Substitutions in an antibody Fv against a Paracoccus fontiphilus plasmid mobilization protein

The starting design was an antibody Fv set against a mostly helical surface of a plasmid mobilization protein from Paracoccus fontiphilus, whose sequence here may represent a single domain. All structures were computed, and all binding outcomes are predictions from them rather than measurements.

Target: MARAGDGAARSAARQRTRIIRVRVTPAEQDRIVAAASRSGHASVAGYLRDRGLLGPRAHRPSAAVIGELGIIGSLLTTAADLLDQKGEDEAALRCRDGSHRIIGLQHLLMGEA

Starting design: VH: QVQLQHSGGGLEQPGGSLRISCAASGFTFNIDASSWVRQAPGKGLQWVSTIREITGRAHYADSVRGRFTVSRDTSKNMVYLQMNSLRVEDTALYYCVKTYNILHFWGQGTLVTVSS VL: DIQMTQSPATLSVSPGETVTLSCRASQSIRFYLAWYRHKAGQAPMILVSGAEIRASGAPARFSGSGYGTEFTLTITSLQSEDFAVYYCLQELGKRSTFGQGTKVEVK

Numbering runs sequentially along each chain, without an antibody numbering scheme. Heavy-chain CDR-H1 and CDR-H2 lay along target T77 to Q85, with a salt bridge from heavy-chain R52 to target D81, while CDR-H3 reached target S74, I103 and Q106. Light-chain CDR-L1 covered target L93, D97 and H100, and CDR-L2 extended from target I103 to E112.

1. The first candidate combined heavy-chain I102L with light-chain F31S. The CDR-H3 isoleucine had packed against target I103, and the CDR-L1 phenylalanine against target D97 and H100. The predicted grip on the target tightened, and this became the parent sequence. The leucine reached target H100 as well as I103, while the serine made no consistent contact in this model. Leucine's branching may have suited the site, or losing the ring may have relieved crowding, but the two effects could not be separated.

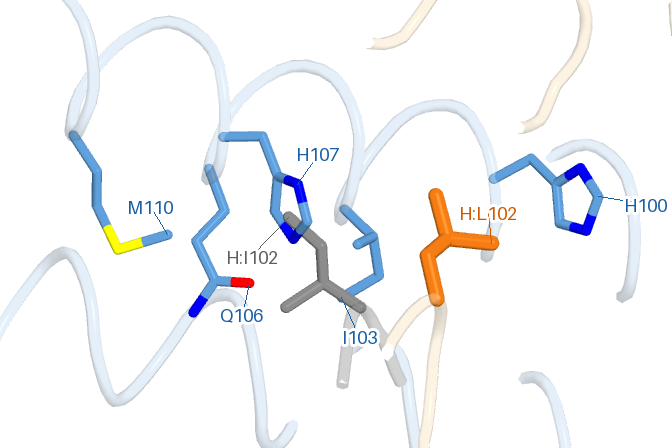
Heavy-chain I102L near target H100, I103 and H107, with the old side chain in gray, the new one in orange and target residues in blue. Each close-up shows one of several predicted models, with close polar atoms joined by dashes; the discussion ignores those that don't recur across predictions.

2. Light-chain L92W replaced a CDR-L3 leucine whose backbone hydrogen-bonded to target R96. Modeling suggested far poorer binding, and the candidate was dropped. The tryptophan packed against target L93, but the backbone bond disappeared and light-chain Y32 lost its own contact with that leucine. The large ring probably displaced its neighbors.

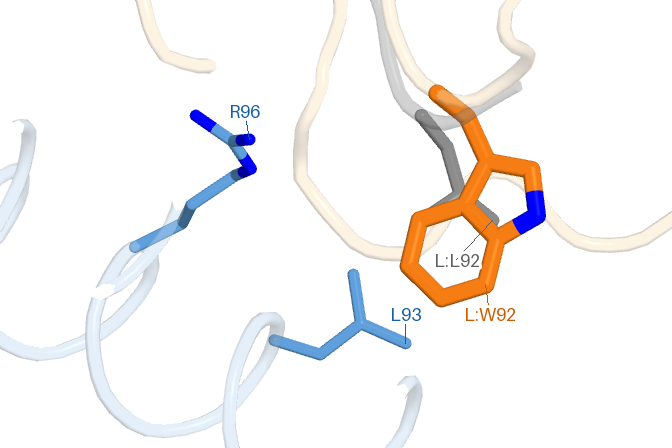
Light-chain L92W beside target L93 and R96.

3. Heavy-chain D32G/R57I changed an aspartate that rested on target T77 and an arginine that touched target Q85 and held D84 through a salt bridge and a bond to its backbone. The predicted effect was much weaker binding, so the parent sequence stayed. No reliable pose emerged. Both substitutions removed polar side chains from a polar stretch of interface, but neither could be blamed individually.

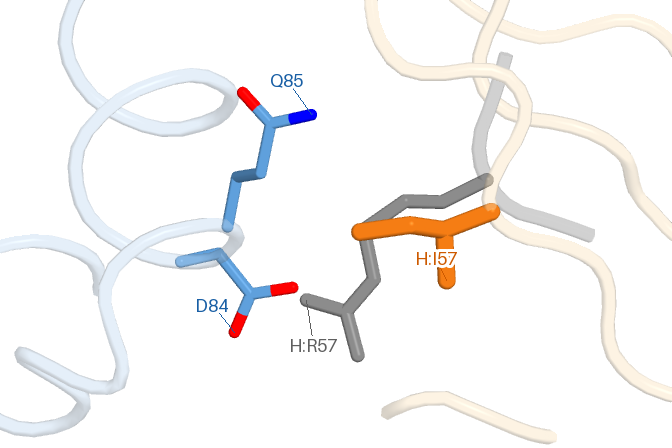
Heavy-chain R57I near target D84 and Q85, with the candidate overlaid on the parent's pose.

4. In heavy-chain R52K/N101G, the original arginine had formed a salt bridge with target D81. The asparagine had bonded to the backbone of target G70 and S74 and packed against S74 and I103. The candidate was predicted to fall far short of the parent sequence and was set aside. It could not be placed on the target with confidence. Glycine cannot supply side-chain hydrogen bonds and lysine offers fewer than arginine, so either loss may have mattered.

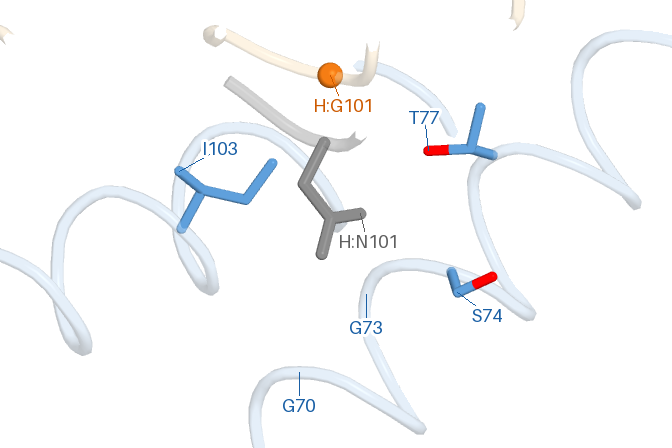
Heavy-chain N101G near target G70, S74 and I103.

5. Light-chain Y32H altered a CDR-L1 tyrosine that lay against target L93, R96 and H100 and hydrogen-bonded to D97. With this substitution, binding was expected to be better, and the candidate became the parent sequence. The histidine still packed against target R96 and H100 and bonded to both D97 and H100. Nearby, light-chain R30 gained a salt bridge with target E90. A smaller ring able to donate and accept hydrogen bonds plausibly fitted this polar patch better.

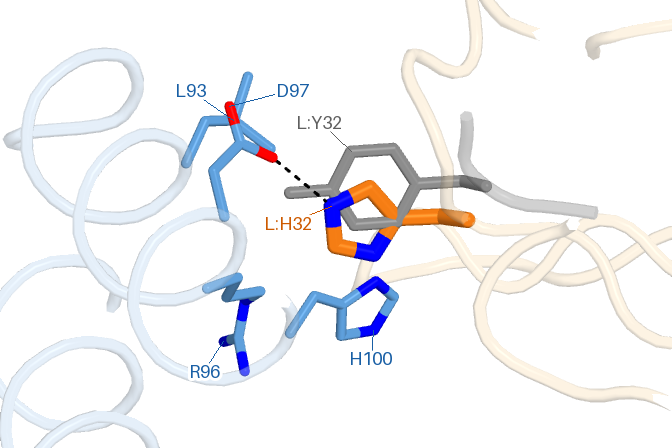
Light-chain Y32H among target L93, R96, D97 and H100.

6. Light-chain G50T added a side chain where a CDR-L2 glycine had only grazed target H100. The modeled grip loosened, and glycine was kept. The threonine packed against target H100, but light-chain S31 lost the hydrogen bond it made to that residue in the parent sequence. The added bulk seemed to have cost a more useful polar contact.

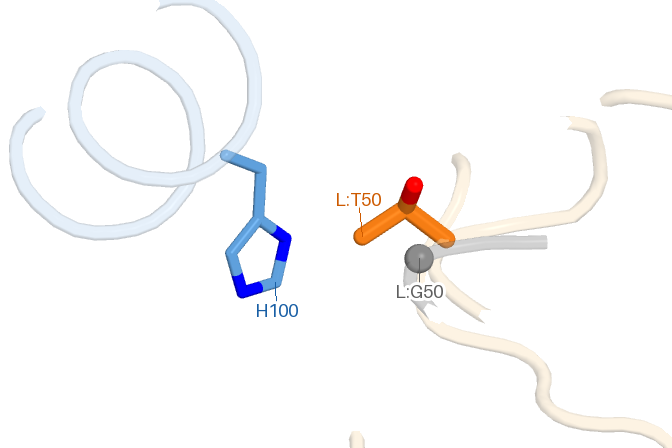
Light-chain G50T beside target H100.

7. Heavy-chain D32Q exchanged the CDR-H1 aspartate on target T77 for a longer, neutral amide. The calculations predicted better binding, and the substitution entered the parent sequence. Glutamine packed against the same threonine, so the contacts did not explain the gain. Removing a negative charge near an acidic stretch of the target may have helped.

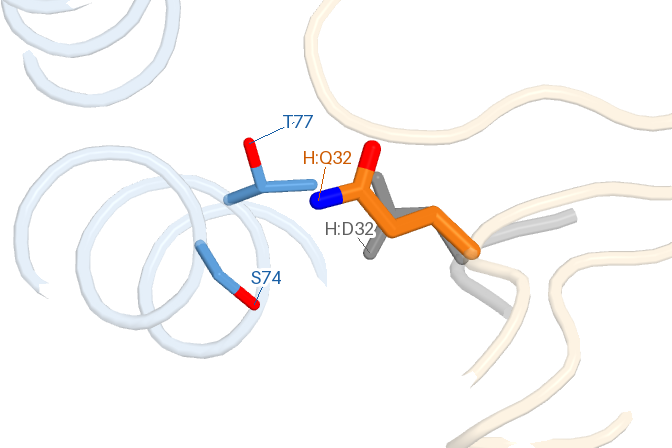
Heavy-chain D32Q near target S74 and T77.

8. Light-chain K94S replaced a CDR-L3 lysine that formed a salt bridge with target D89. The expected effect was weaker binding, and lysine stayed. Serine made no lasting contact, and heavy-chain L102 shifted from target H100 to H107. The short, neutral side chain could not replace the charge pair, which probably accounted for the loss.

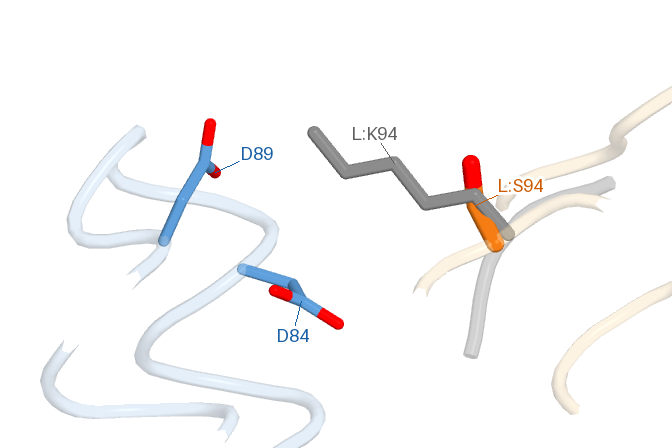
Light-chain K94S near target D84 and D89.

9. Light-chain S31H put a ring in place of the serine that hydrogen-bonded to target H100. In the prediction it underperformed the parent sequence and was not kept. The new histidine packed against target D97 and H100, much as the original phenylalanine had, while heavy-chain L102 and light-chain H32 both lost their packing on target H100. A ring here apparently competed with its neighbors for space.

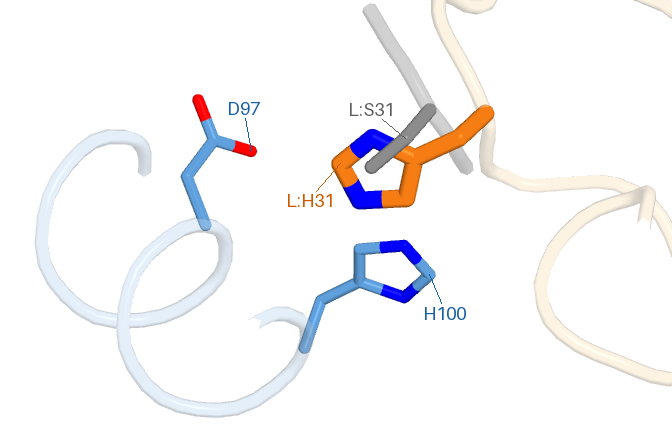
Light-chain S31H beside target D97 and H100.

10. Light-chain I53L changed the branching of a CDR-L2 residue lying against target G104 and H107. Binding was expected to be comparable, and the parent sequence was retained. Leucine made the same contacts, suggesting that either aliphatic shape could cover this patch.

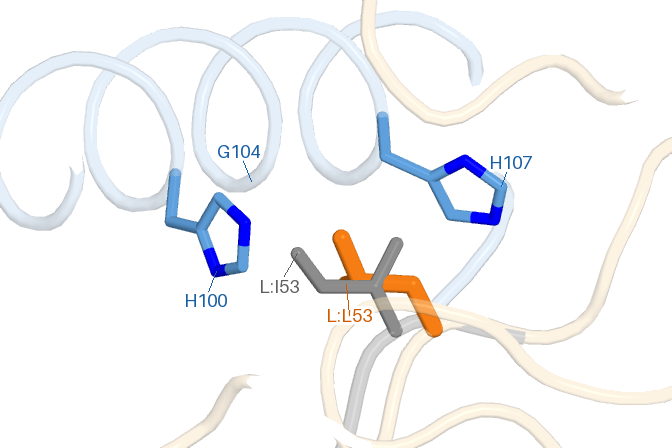
Light-chain I53L near target H100, G104 and H107.

11. Light-chain R54I replaced a CDR-L2 arginine that by then only brushed target H107, E112 and A113. The predicted grip stayed about as it was, and the substitution was not adopted. The isoleucine's backbone bonded to target H107, an interaction that needs no particular side chain. The arginine's charge appeared to contribute little at this edge.

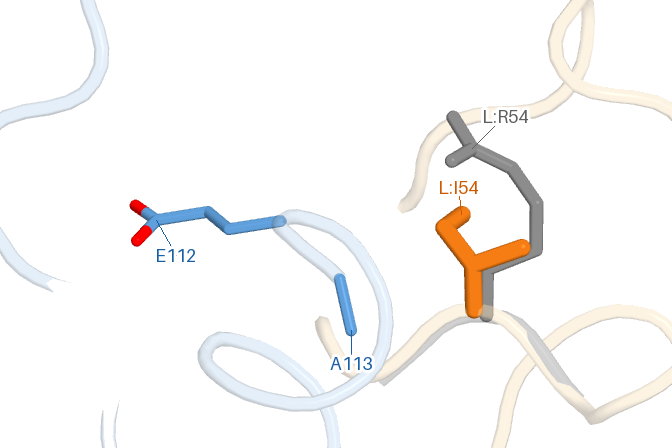
Light-chain R54I near target E112 and A113.

12. Heavy-chain N101F replaced the CDR-H3 asparagine that bonded to the backbone of target G70 and S74 and touched I103. Modeling pointed to far poorer binding, and asparagine was retained. The phenylalanine packed against target G73, S99, I102 and I103, and heavy-chain Q32 gained hydrogen bonds to target S74. These additions apparently could not make up for the amide's bonds to the target backbone, a reading that also fitted the earlier candidate with glycine here.

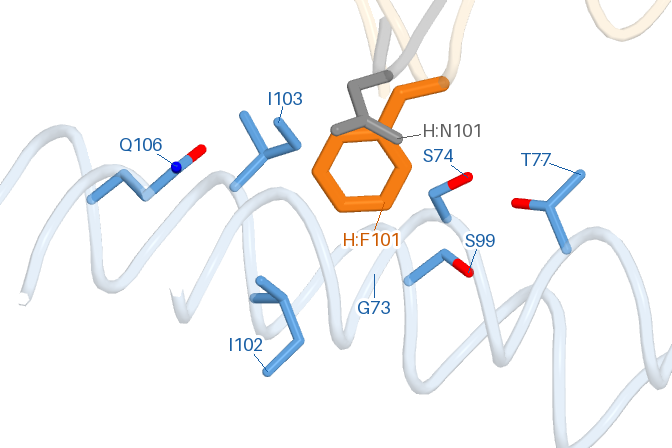
Heavy-chain N101F among target G73, S74, S99, I102 and I103.

13. Light-chain R30K kept the positive charge of a CDR-L1 arginine that formed salt bridges with target E90 and D97. The predicted effect was weaker binding, so the parent sequence stood. Lysine made only marginal contact with target D97. Arginine's longer reach and broad guanidinium group were probably needed to engage both carboxylates.

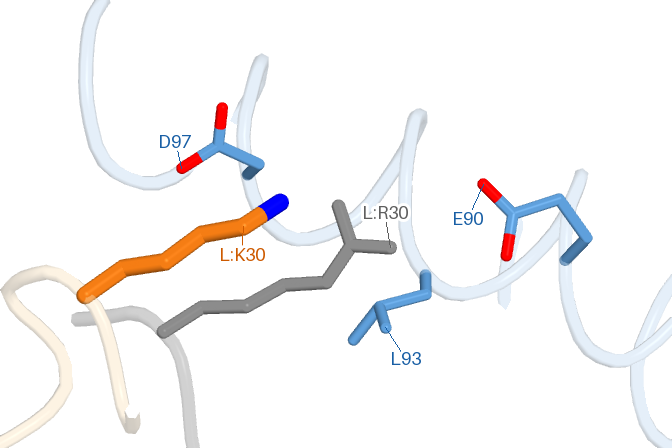
Light-chain R30K near target E90, L93 and D97.

14. Heavy-chain Q32F placed an aromatic ring where glutamine had rested on target T77. Its computed binding trailed that of the parent sequence, and glutamine stayed. Phenylalanine packed against target S74 as well as T77. These hydroxyl-bearing residues may prefer a neutral polar partner, which would fit glutamine's advantage over both aspartate and phenylalanine.

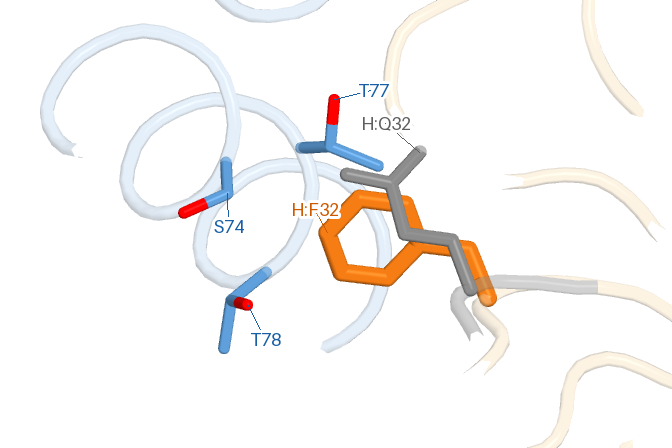
Heavy-chain Q32F near target S74, T77 and T78.

15. Light-chain R30K/S56T again changed the arginine bridging target E90 and D97, together with a CDR-L2 serine that had no regular target contact. Binding was expected to be poorer, and neither substitution was kept. This time lysine formed a salt bridge with target D97, though still not with E90, and threonine just reached target H107. Since lysine alone had also lowered predicted binding, it was the likelier cause.

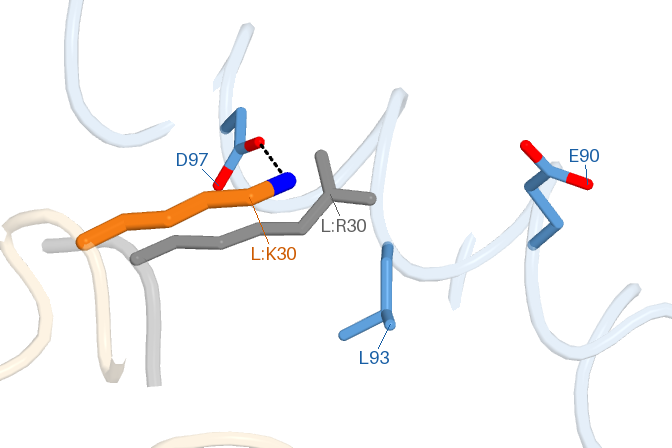
Light-chain R30K, in the paired candidate, near target E90, L93 and D97.

16. Heavy-chain R57F/Y100R replaced the CDR-H2 arginine that bonded to the backbone of target D84 and touched Q85, along with a CDR-H3 tyrosine packed against target S74. The modeled grip loosened, and the candidate was discarded. Phenylalanine scarcely reached target D84, and the new arginine found no stable partner. New bonds from heavy-chain N30 and N101 to target S74 evidently did not compensate, though each substitution's share of the loss was unresolved.

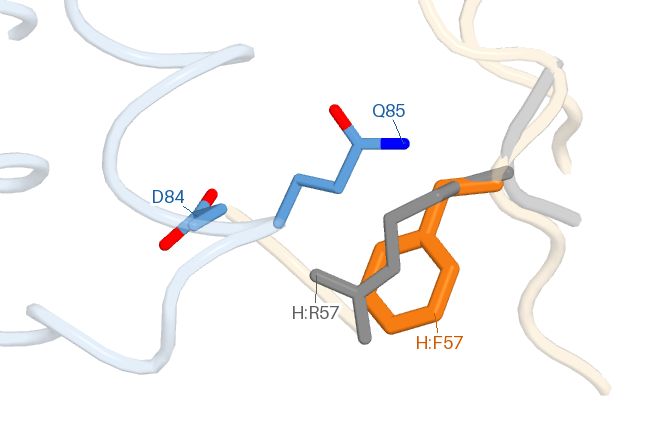
Heavy-chain R57F near target D84 and Q85.

17. Light-chain R30Y/S31N changed the arginine paired with target E90 and D97 and the serine bonded to target H100. The calculations predicted far poorer binding, leaving the parent sequence in place. Tyrosine packed against target L93, asparagine only skimmed target D97 and H100, and light-chain H32 lost its bond to target D97. The loss of this polar network was a plausible cause, but it could not be assigned to one substitution.

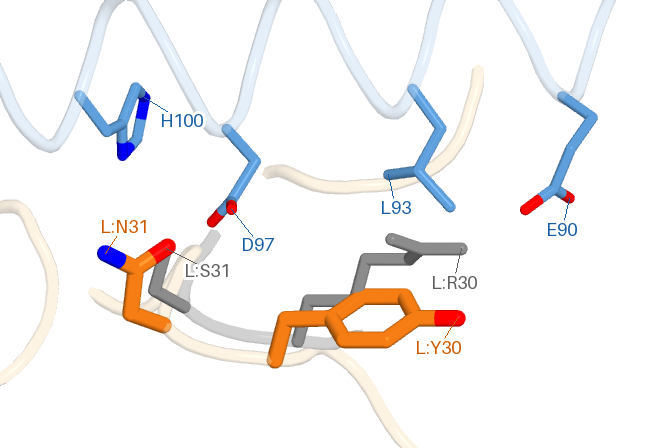
Light-chain R30Y/S31N near target E90, L93, D97 and H100.

The best design overall was candidate 7, carrying heavy-chain D32Q/I102L and light-chain F31S/Y32H. Its predicted binding was far better than that of the starting design, and its interface was modeled with moderate confidence.

Final design: VH: QVQLQHSGGGLEQPGGSLRISCAASGFTFNIQASSWVRQAPGKGLQWVSTIREITGRAHYADSVRGRFTVSRDTSKNMVYLQMNSLRVEDTALYYCVKTYNLLHFWGQGTLVTVSS VL: DIQMTQSPATLSVSPGETVTLSCRASQSIRSHLAWYRHKAGQAPMILVSGAEIRASGAPARFSGSGYGTEFTLTITSLQSEDFAVYYCLQELGKRSTFGQGTKVEVK

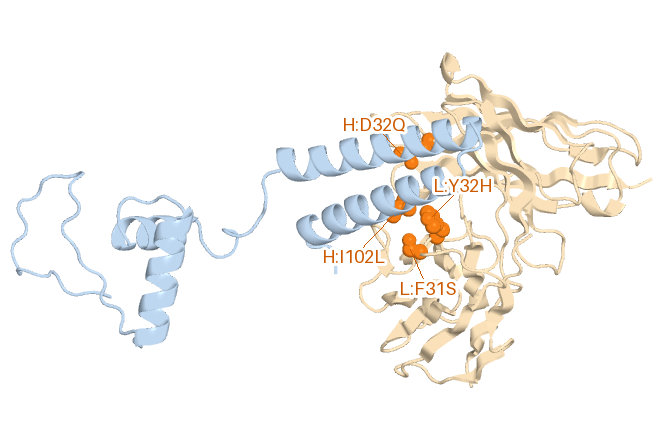
The final complex, with the target in pale blue, the binder in pale orange and side chains that differ from the start as orange spheres.

On the light-chain side, the predictions favored positive side chains facing the target's acidic residues: R30 across target E90 and D97, and K94 at target D89. Around target H100 they favored compact residues, namely light-chain S31, H32 and G50, leaving room for heavy-chain L102 to pack against target H100 and I103. Light-chain position 53 accepted isoleucine or leucine against target G104 and H107, and light-chain position 54 did not appear to need its charge.

On the heavy-chain side, they favored the N101 amide against the backbone of target G70 and S74, and neutral, polar Q32 on target T77. Heavy-chain R52 at target D81, R57 at target D84 and Q85, and Y100 at target S74 seemed worth keeping, although each was changed only as part of a pair. The predictions argued against shortening or neutralizing the salt-bridging side chains, adding bulk near target H100, and placing large rings at light-chain 92 or heavy-chain 32 and 101. Extra packing generally did not repay the loss of a well-placed polar contact.